Engineer: The binder covers a mostly helical face of the endoribonuclease YoeB from Lactobacillaceae, along with a neighbouring strand and loop. It is a nanobody, and both chains are numbered sequentially, without any antibody scheme.

Target: MSYKIILIKQAKKDLKKYRGTPYVNTINEILKTIHNNPYEPTNSFEKLMPPGDGYYSRRINIQDRIVYKINSEEKLVTIFSVKGHYK

Starting binder: QVQLQESGGGLVQAGGSLRLSCAASGSSLSNFDLDWDRQAPGKQRELVATITSDGSTNYADSVKGRFTISRDNAKNTVYLQMNSLKPEDTAVYYCNAFKFRDVVTILDYWGQGTQVTVSS

This is the structural model for those sequences.
């Protein structure tokens, strides 16, 4: 069962910085993966610390990750940011 | 599929004005964020102006008060009015249309660019 994806304003601003780069293709593959199964163990899928906050990430490149929350009952993913930092 | 075509570039004296146009074919621009970027030789591309699908505008500090972005959805066209031009504005100017489709897809379309040269 597929998931609906929504972006908050900050996430849209973050994604626009990739305009005109090959990373748009990588981001679209990650969005497709999230839509099909947001728990899929690809793209360096990770539950972020602290785990009680419920954030997950997937890597766009060595520095940048998409950060999101999953609502399994509503089949909804909310993308909160696209951030550069490996930790 | 959207195709973007810029026009209106050219050579102008410092202090002069130009109006760039970017016309789209293939699909309506009404739900896209529309941007103008520029790239001078040897420099990275920079965002100059944005107009969101809801009509909000934002400008790079270097052009605030001199440049105005606008859109005409009926003509499927975005404009950049450039006043009080300086030699530092010399660059290739690119039109961009950006949209997140609410299923899974970022759409990111670019024109081929139009040269603006400002002589001192």
């Amino acid at each position: 069962m597929s998931y609906k994806i929504i972006l908050i304003k900050q996430a849209k601003k973050d994604l626009k910085k990739y305009r005109g780069t090959p990373y748009v293709n990588t981001i679209n593959e990650i969005l497709k993966t999230i839509h099909n199964n947001p728990y899929e163990p690809t793209n360096s899928f990770e539950k972020l610390m602290p785990p009680g906050d419920g954030y997950y990430s997937r890597r766009i490149n060595i520095q940048d990750r998409i950060v999101y929350k999953i609502n399994s009952e509503e089949k909804l993913v909310t993308i909160f940011s696209v951030k550069g930092h490996y930790k | 599929q959207v195709q973007l075509q810029e026009s209106g570039g050219g050579l102008v004296q410092a202090g002069g004005s130009l109006r760039l146009s970017c016309a789209a074919s293939g699909s309506s621009l009404s739900n896209f964020d529309l941007d103008w970027d520029r790239q001078a030789p040897g420099k990275q591309r920079e965002l100059v102006a944005t107009i969101t699908s809801d009509g909000s505008t934002n400008y790079a500090d270097s052009v605030k008060g001199r440049f105005t972005i606008s859109r005409d959805n009926a003509k499927n066209t975005v404009y950049l009015q450039m006043n009080s031009l300086k030699p530092e504005d010399t660059a290739v100017y690119y039109c961009n249309a950006f949209k997140f489709r609410d299923v899974v897809t970022i759409l990111d379309y670019w024109g081929q660019g139009t040269q603006v040269t400002v002589s001192s």

How do they meet?

Analyst: Every structure and binding effect described here is computed, not measured. The target offers a basic patch, Lys12, Lys16 and Arg19, which pairs with the binder's Asp33, Asp35 and Asp37. Beside it lies a hydrophobic patch including Ile5, Leu7, Leu15, Val24, Ile27 and Leu31, covered by the binder's CDR3 loop.

Engineer: The first step makes R101G and T105Q in CDR3. What happens?

Analyst: The pair is predicted to boost binding and is carried forward. Position 101 has no steady contact as arginine or glycine. Thr105 grazes the target's Asn28, and glutamine also brushes Leu31. Nearby, the binder's Phe100 gains packing on Lys12 and Leu15, while Asp33 loses its salt bridge to Lys12. The benefit may be indirect, through loop shape, and neither substitution can be credited alone.

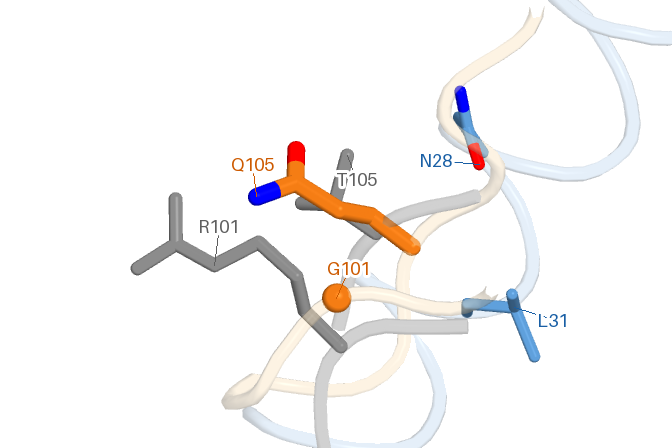
T105Q and R101G near target Asn28 and Leu31, with old side chains gray, new ones orange and target residues blue. Each close-up shows one of several predicted models, with close polar atoms joined by dashes; the text goes by what most predictions agree on, which may be fewer bonds.

Engineer: What about F100L with D108L, also in CDR3?

Analyst: This is a far poorer predicted binder, with no reliable pose. In the best design so far, Phe100 rests on the target's Leu7, Lys12 and Leu15, while Asp108 lies against Arg19 and hydrogen bonds to the Gly20 backbone. Leucine offers less surface than the ring and cannot hydrogen bond through its side chain, so either change could be responsible.

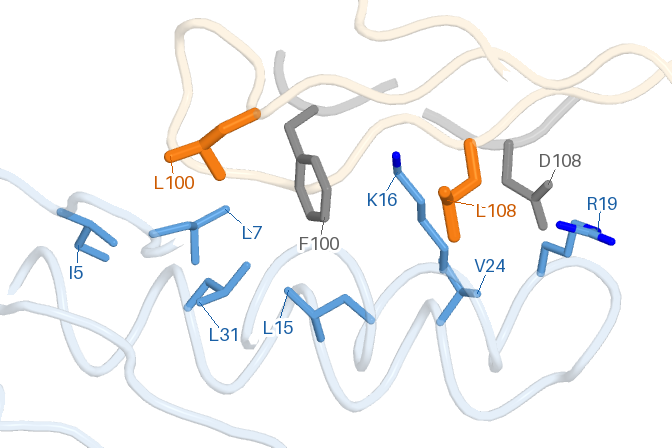
F100L and D108L with target residues including Leu7, Leu15 and Arg19.

Engineer: And N96R with I106P, in the same loop?

Analyst: The modelled interaction gets much weaker, and the binder's placement becomes uncertain. Asn96 normally hydrogen bonds to the target's Arg19, which a second arginine might repel. Ile106 packs against Val24 and Ile27 and makes a backbone hydrogen bond to Asn28. Proline has less reach and no backbone NH, which may compound the problem.

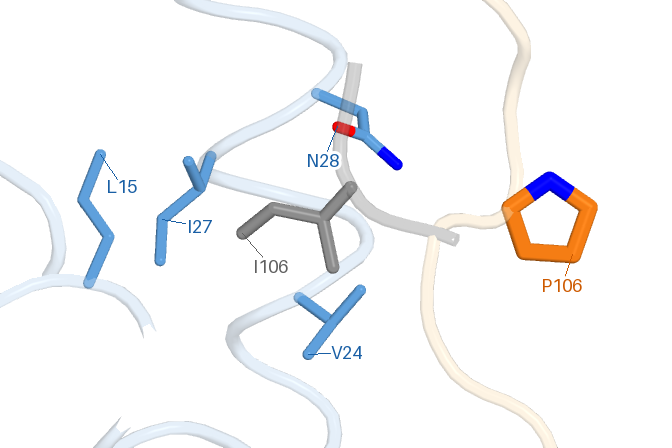
I106P laid onto the earlier pose, near target Leu15, Val24, Ile27 and Asn28.

Engineer: How does D33P in CDR1 fare alongside D108E?

Analyst: Together they are predicted to destabilize the complex greatly. Proline gives up Asp33's salt bridge and packing with the target's Lys16. Glu108 keeps the bond to Gly20 but no longer rests on Arg19. Both losses fall on the basic patch, and their shares cannot be separated.

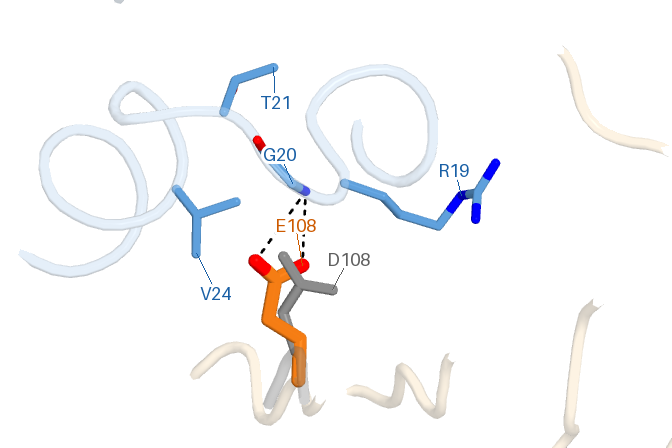
D108E near target Arg19, Gly20, Thr21 and Val24.

Engineer: Suppose T50L in CDR2 accompanies D108H.

Analyst: That design is far inferior by the score and has no trustworthy pose. Thr50 only skims the target's Lys16, whereas Asp108 engages Arg19 and Gly20. Losing the acid beside an arginine is a plausible cause, though the leucine may contribute.

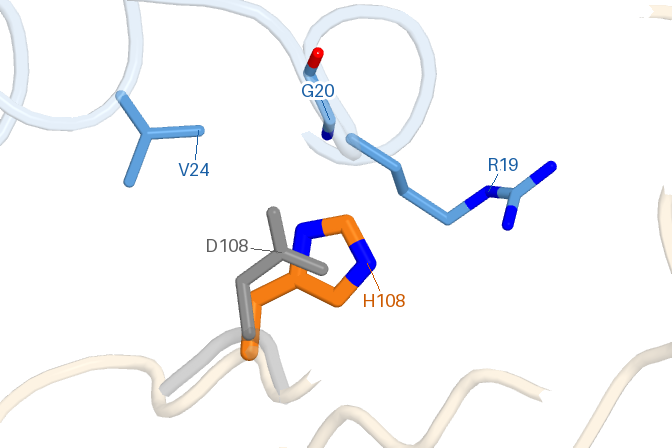
D108H laid onto the earlier pose, near target Arg19, Gly20 and Val24.

Engineer: What do F98S and V104S do in CDR3?

Analyst: They are predicted to diminish binding sharply. Phe98 lies against the target's Lys16 and Arg19, which serine hardly reaches. Val104 covers Ile5, Leu7 and Leu31, but Ser104 packs only against His35. A new salt bridge from the binder's Asp102 to Lys4 apparently cannot repay so much lost nonpolar contact.

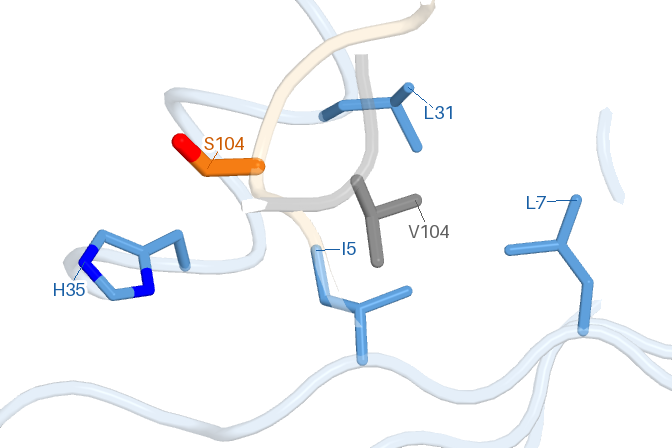
V104S near target Ile5, Leu7, Leu31 and His35.

Engineer: And the adjacent pair V103S and V104P?

Analyst: This is a better predicted binder and becomes the best design so far. Neither residue at 103 holds a steady contact. Pro104 trades valine's contacts with the target's Leu7 and Leu31 for His35, keeping Ile5. The binder's Asp33 regains Lys12 and Phe98 regains Leu15, while Phe100 leaves both. Proline may steady the loop, and serine may suit an exposed position, but the two are not separated.

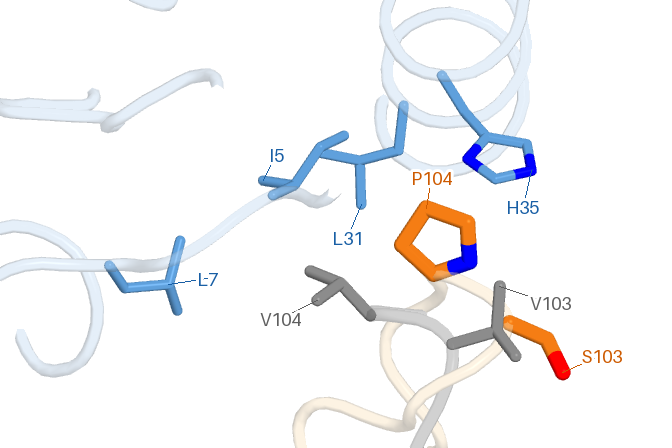
V104P and V103S near target Ile5, Leu7, Leu31 and His35.

Engineer: From there, what follows from N96W with F100M?

Analyst: The modelled interaction gets far weaker. Trp96 still leans on the target's Arg19 but lacks asparagine's hydrogen bond to it. Met100 keeps Leu7 and Leu31 and loses Ile5. The binder's Arg45 and Phe98 also lose contact with Arg19, suggesting that the bulky indole disturbs that cluster.

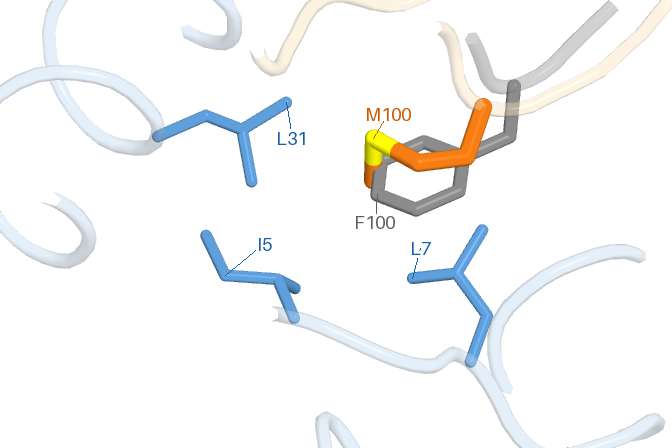
F100M near target Ile5, Leu7 and Leu31.

Engineer: Consider D33L with D108Y.

Analyst: The result is much inferior by the score, and no dependable pose emerges. The step removes Asp33's salt bridges to the target's Lys12 and Lys16, along with the acid beside Arg19. Two fewer negative charges probably make a poor match for this basic patch.

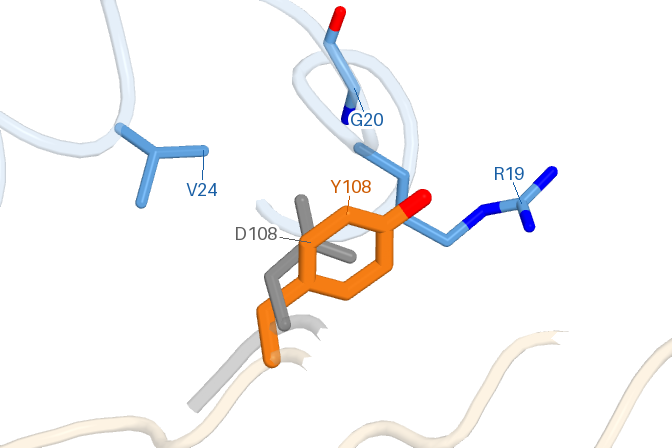
D108Y laid onto the earlier pose, near target Arg19, Gly20 and Val24.

Engineer: What does F98W do on its own?

Analyst: It is predicted to stabilize the complex, so it joins the best design so far. Tryptophan keeps phenylalanine's packing on the target's Leu15, Lys16 and Arg19 and adds Lys12, although the binder's Thr50 loses a hydrogen bond to Lys16. The broader ring likely suits the long aliphatic stems of these basic residues, and aromatic faces also interact well with positive charges.

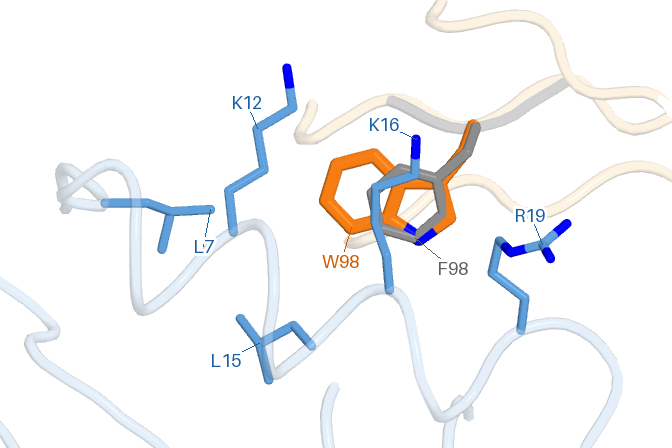
F98W near target Leu7, Lys12, Leu15, Lys16 and Arg19.

Engineer: And D108Y alone?

Analyst: Predicted binding is greatly diminished. Tyrosine retains the contacts with the target's Arg19 and Gly20 but loses Val24. Elsewhere, the binder's Asp33 loses its bridge to Lys12 and Arg45 its bond to the Arg19 backbone, despite some new packing around Arg19. Aspartate's charge and compact size may both matter here.

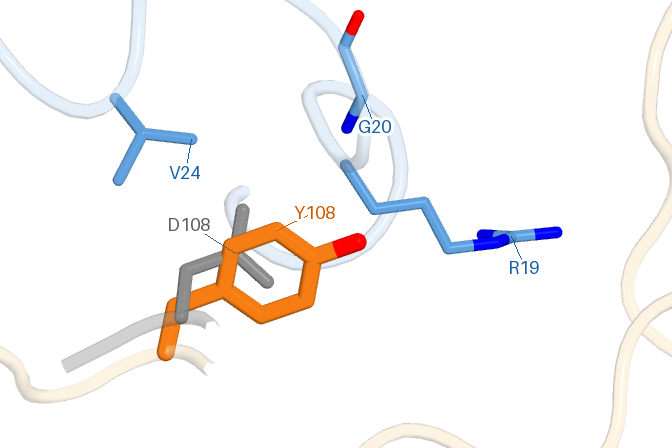
D108Y near target Arg19, Gly20 and Val24.

Engineer: How about two tyrosines in CDR3, Q105Y and I106Y?

Analyst: They make a poorer predicted binder. Where glutamine only brushed the target, Tyr105 packs against Ile5, Leu31 and His35 and adds hydrogen bonds. Tyr106 keeps isoleucine's contacts and also bonds to the Leu15 and Arg19 backbone. Yet the binder's Trp98 loses Leu15, and Pro104 loses Ile5 and His35. The rings seem to displace their neighbours.

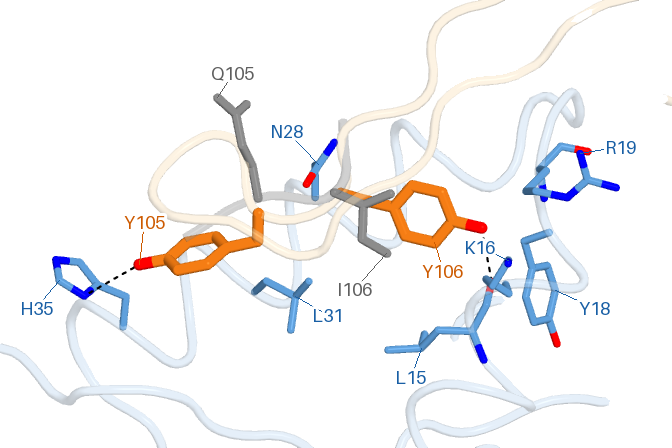
I106Y and Q105Y with target residues including Leu15, Arg19, Leu31 and His35.

Engineer: What comes of D35Q in CDR1 with S103A?

Analyst: The modelled interaction gets weaker. The binder's Asp35 forms salt bridges with the target's Lys16 and Arg19, while neutral glutamine manages a hydrogen bond to Lys16 and packing on Arg19. Ala103 gives up only a glancing contact with the target's His35, so the lost charge is the likelier cause.

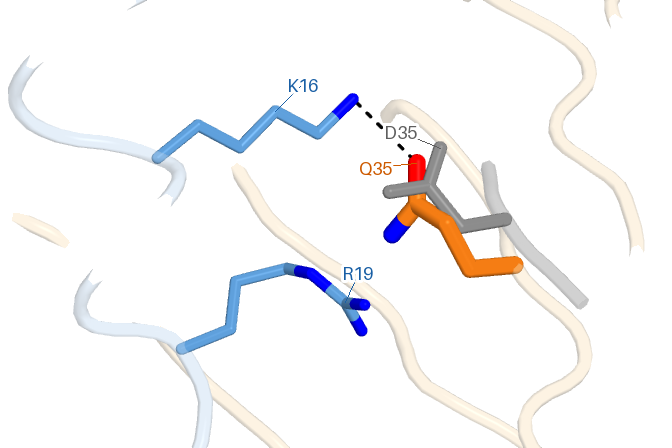
D35Q near target Lys16 and Arg19.

Engineer: What if I106Y comes without a partner?

Analyst: It is inferior by the score. Tyrosine preserves isoleucine's contacts and adds hydrogen bonds to the backbone of the target's Leu15, Lys16 and Arg19. However, the binder's Trp98 again loses Leu15, and Pro104 loses His35. The site probably fits a compact aliphatic side chain better, whatever extra bonds a ring brings.

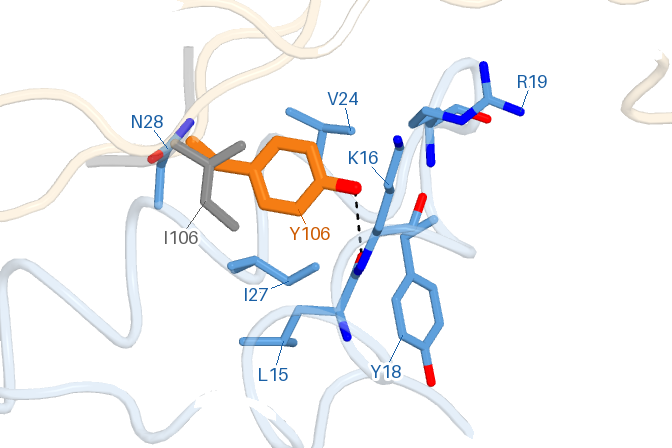
I106Y with target residues including Leu15, Arg19, Val24 and Ile27.

Engineer: And a tyrosine in CDR3 through P104Y?

Analyst: Predicted binding is essentially unchanged, and proline stays. Tyrosine keeps the packing on the target's Ile5 and His35 and adds Lys4, while the binder's Asp35 loses its packing on Arg19. This position appears to have room for a ring without profiting from it.

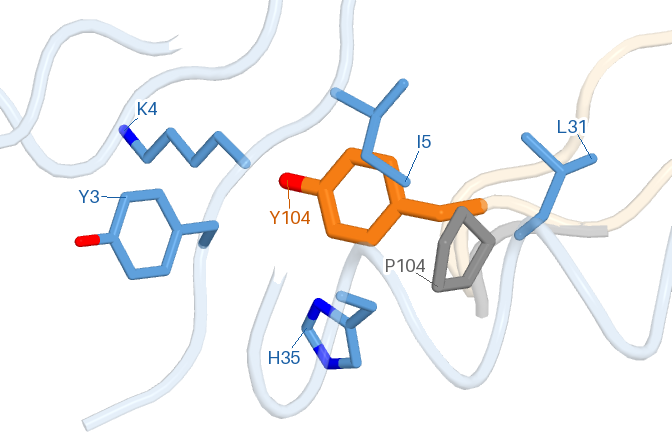
P104Y with target residues including Lys4, Ile5 and His35.

Engineer: What about T57I in CDR2 with S103T?

Analyst: The design is about level by the score, and neither substitution is kept. Position 57 has no steady contact before or after, and Thr103 merely drops serine's faint touch on the target's His35. Both seem peripheral.

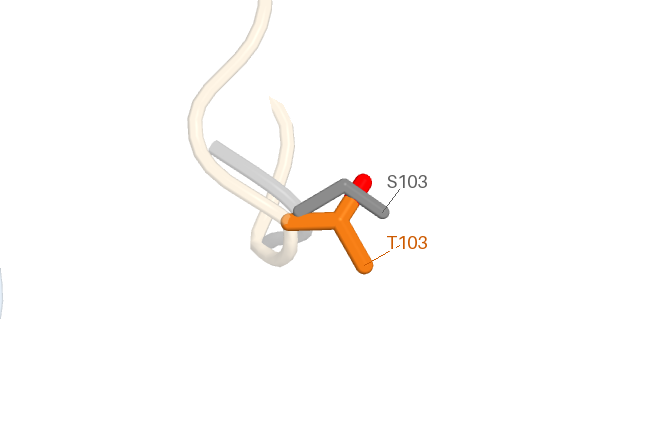
S103T, with no target residue close enough to be drawn.

Engineer: How does I106R fare?

Analyst: It is predicted to destabilize the complex severely, and the pose shifts. Arginine leaves the target's Leu15, Val24 and Ile27 and loses the backbone bond to Asn28, only resting against that residue. The binder's Asp33 and Asp35 each lose a salt bridge too. A long, charged side chain is presumably ill suited to this hydrophobic site.

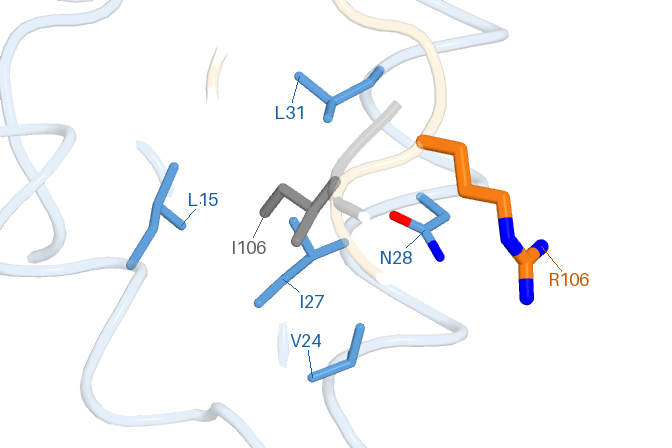
I106R near target Leu15, Val24, Ile27, Asn28 and Leu31.

Engineer: And D35A combined with I106P?

Analyst: This is a much poorer predicted binder, with a displaced pose. Ala35 forfeits the salt bridges to the target's Lys16 and Arg19. Pro106 packs only against Asn28, without isoleucine's hydrophobic contacts or backbone bond. The step appears to loosen the hold on both patches at once.

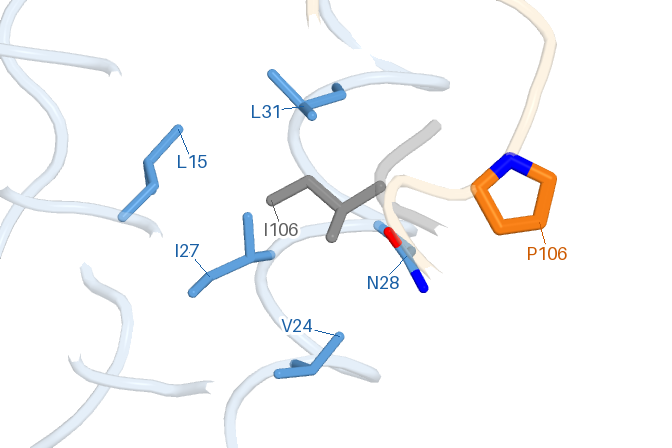
I106P near target Leu15, Val24, Ile27, Asn28 and Leu31.

Engineer: What happens with D33Y and S103G?

Analyst: The modelled interaction gets far weaker, leaving no credible pose. Tyrosine cannot replace Asp33's salt bridges to the target's Lys12 and Lys16. Ser103 hardly contacts the target, so the missing acid is the stronger suspect, though glycine could also loosen CDR3.

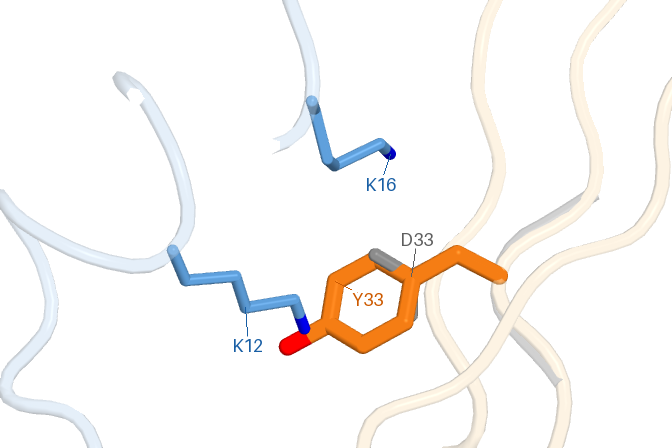
D33Y laid onto the earlier pose, near target Lys12 and Lys16.

Engineer: Which design is best overall?

Analyst: The one carrying F98W, R101G, V103S, V104P and T105Q. It is a far better predicted binder than the start, and its modelled interface is confident.

Final binder: QVQLQESGGGLVQAGGSLRLSCAASGSSLSNFDLDWDRQAPGKQRELVATITSDGSTNYADSVKGRFTISRDNAKNTVYLQMNSLKPEDTAVYYCNAWKFGDSPQILDYWGQGTQVTVSS

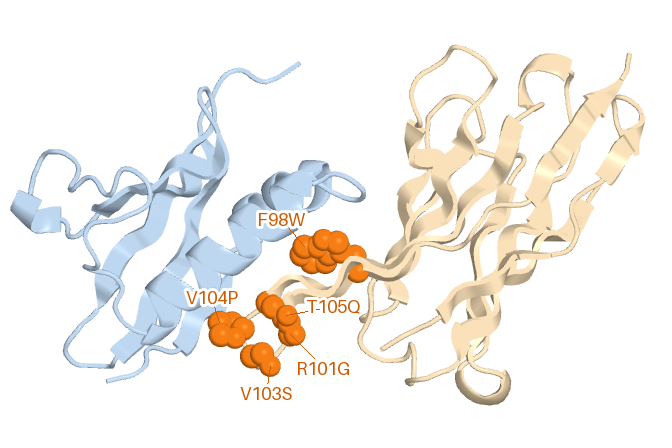
The final complex, with the target pale blue, the binder pale orange and side chains that differ from the start as orange spheres.

Engineer: So what does this target want from a binder?

Analyst: The predictions favor acids facing the target's Lys12, Lys16 and Arg19, supplied by the binder's Asp33, Asp35 and Asp37, with Asn96 and Asp108 also close around Arg19. They favor a broad aromatic at 98, where tryptophan beats phenylalanine, and a compact hydrophobe at 106, where isoleucine covers Leu15, Val24 and Ile27 and bonds to Asn28 through its backbone. Phe100, over Ile5, Leu7 and Leu31, looks worth keeping, while 104 accepts proline or tyrosine.

They disfavor tyrosine at 108 and tyrosine or arginine at 106. On the less direct evidence of paired substitutions, they also disfavor removing the CDR1 acids, enlarging 96, shrinking 98 or putting proline at 106. Extra contacts appear to be of little use when they unseat the packing and salt bridges already in place.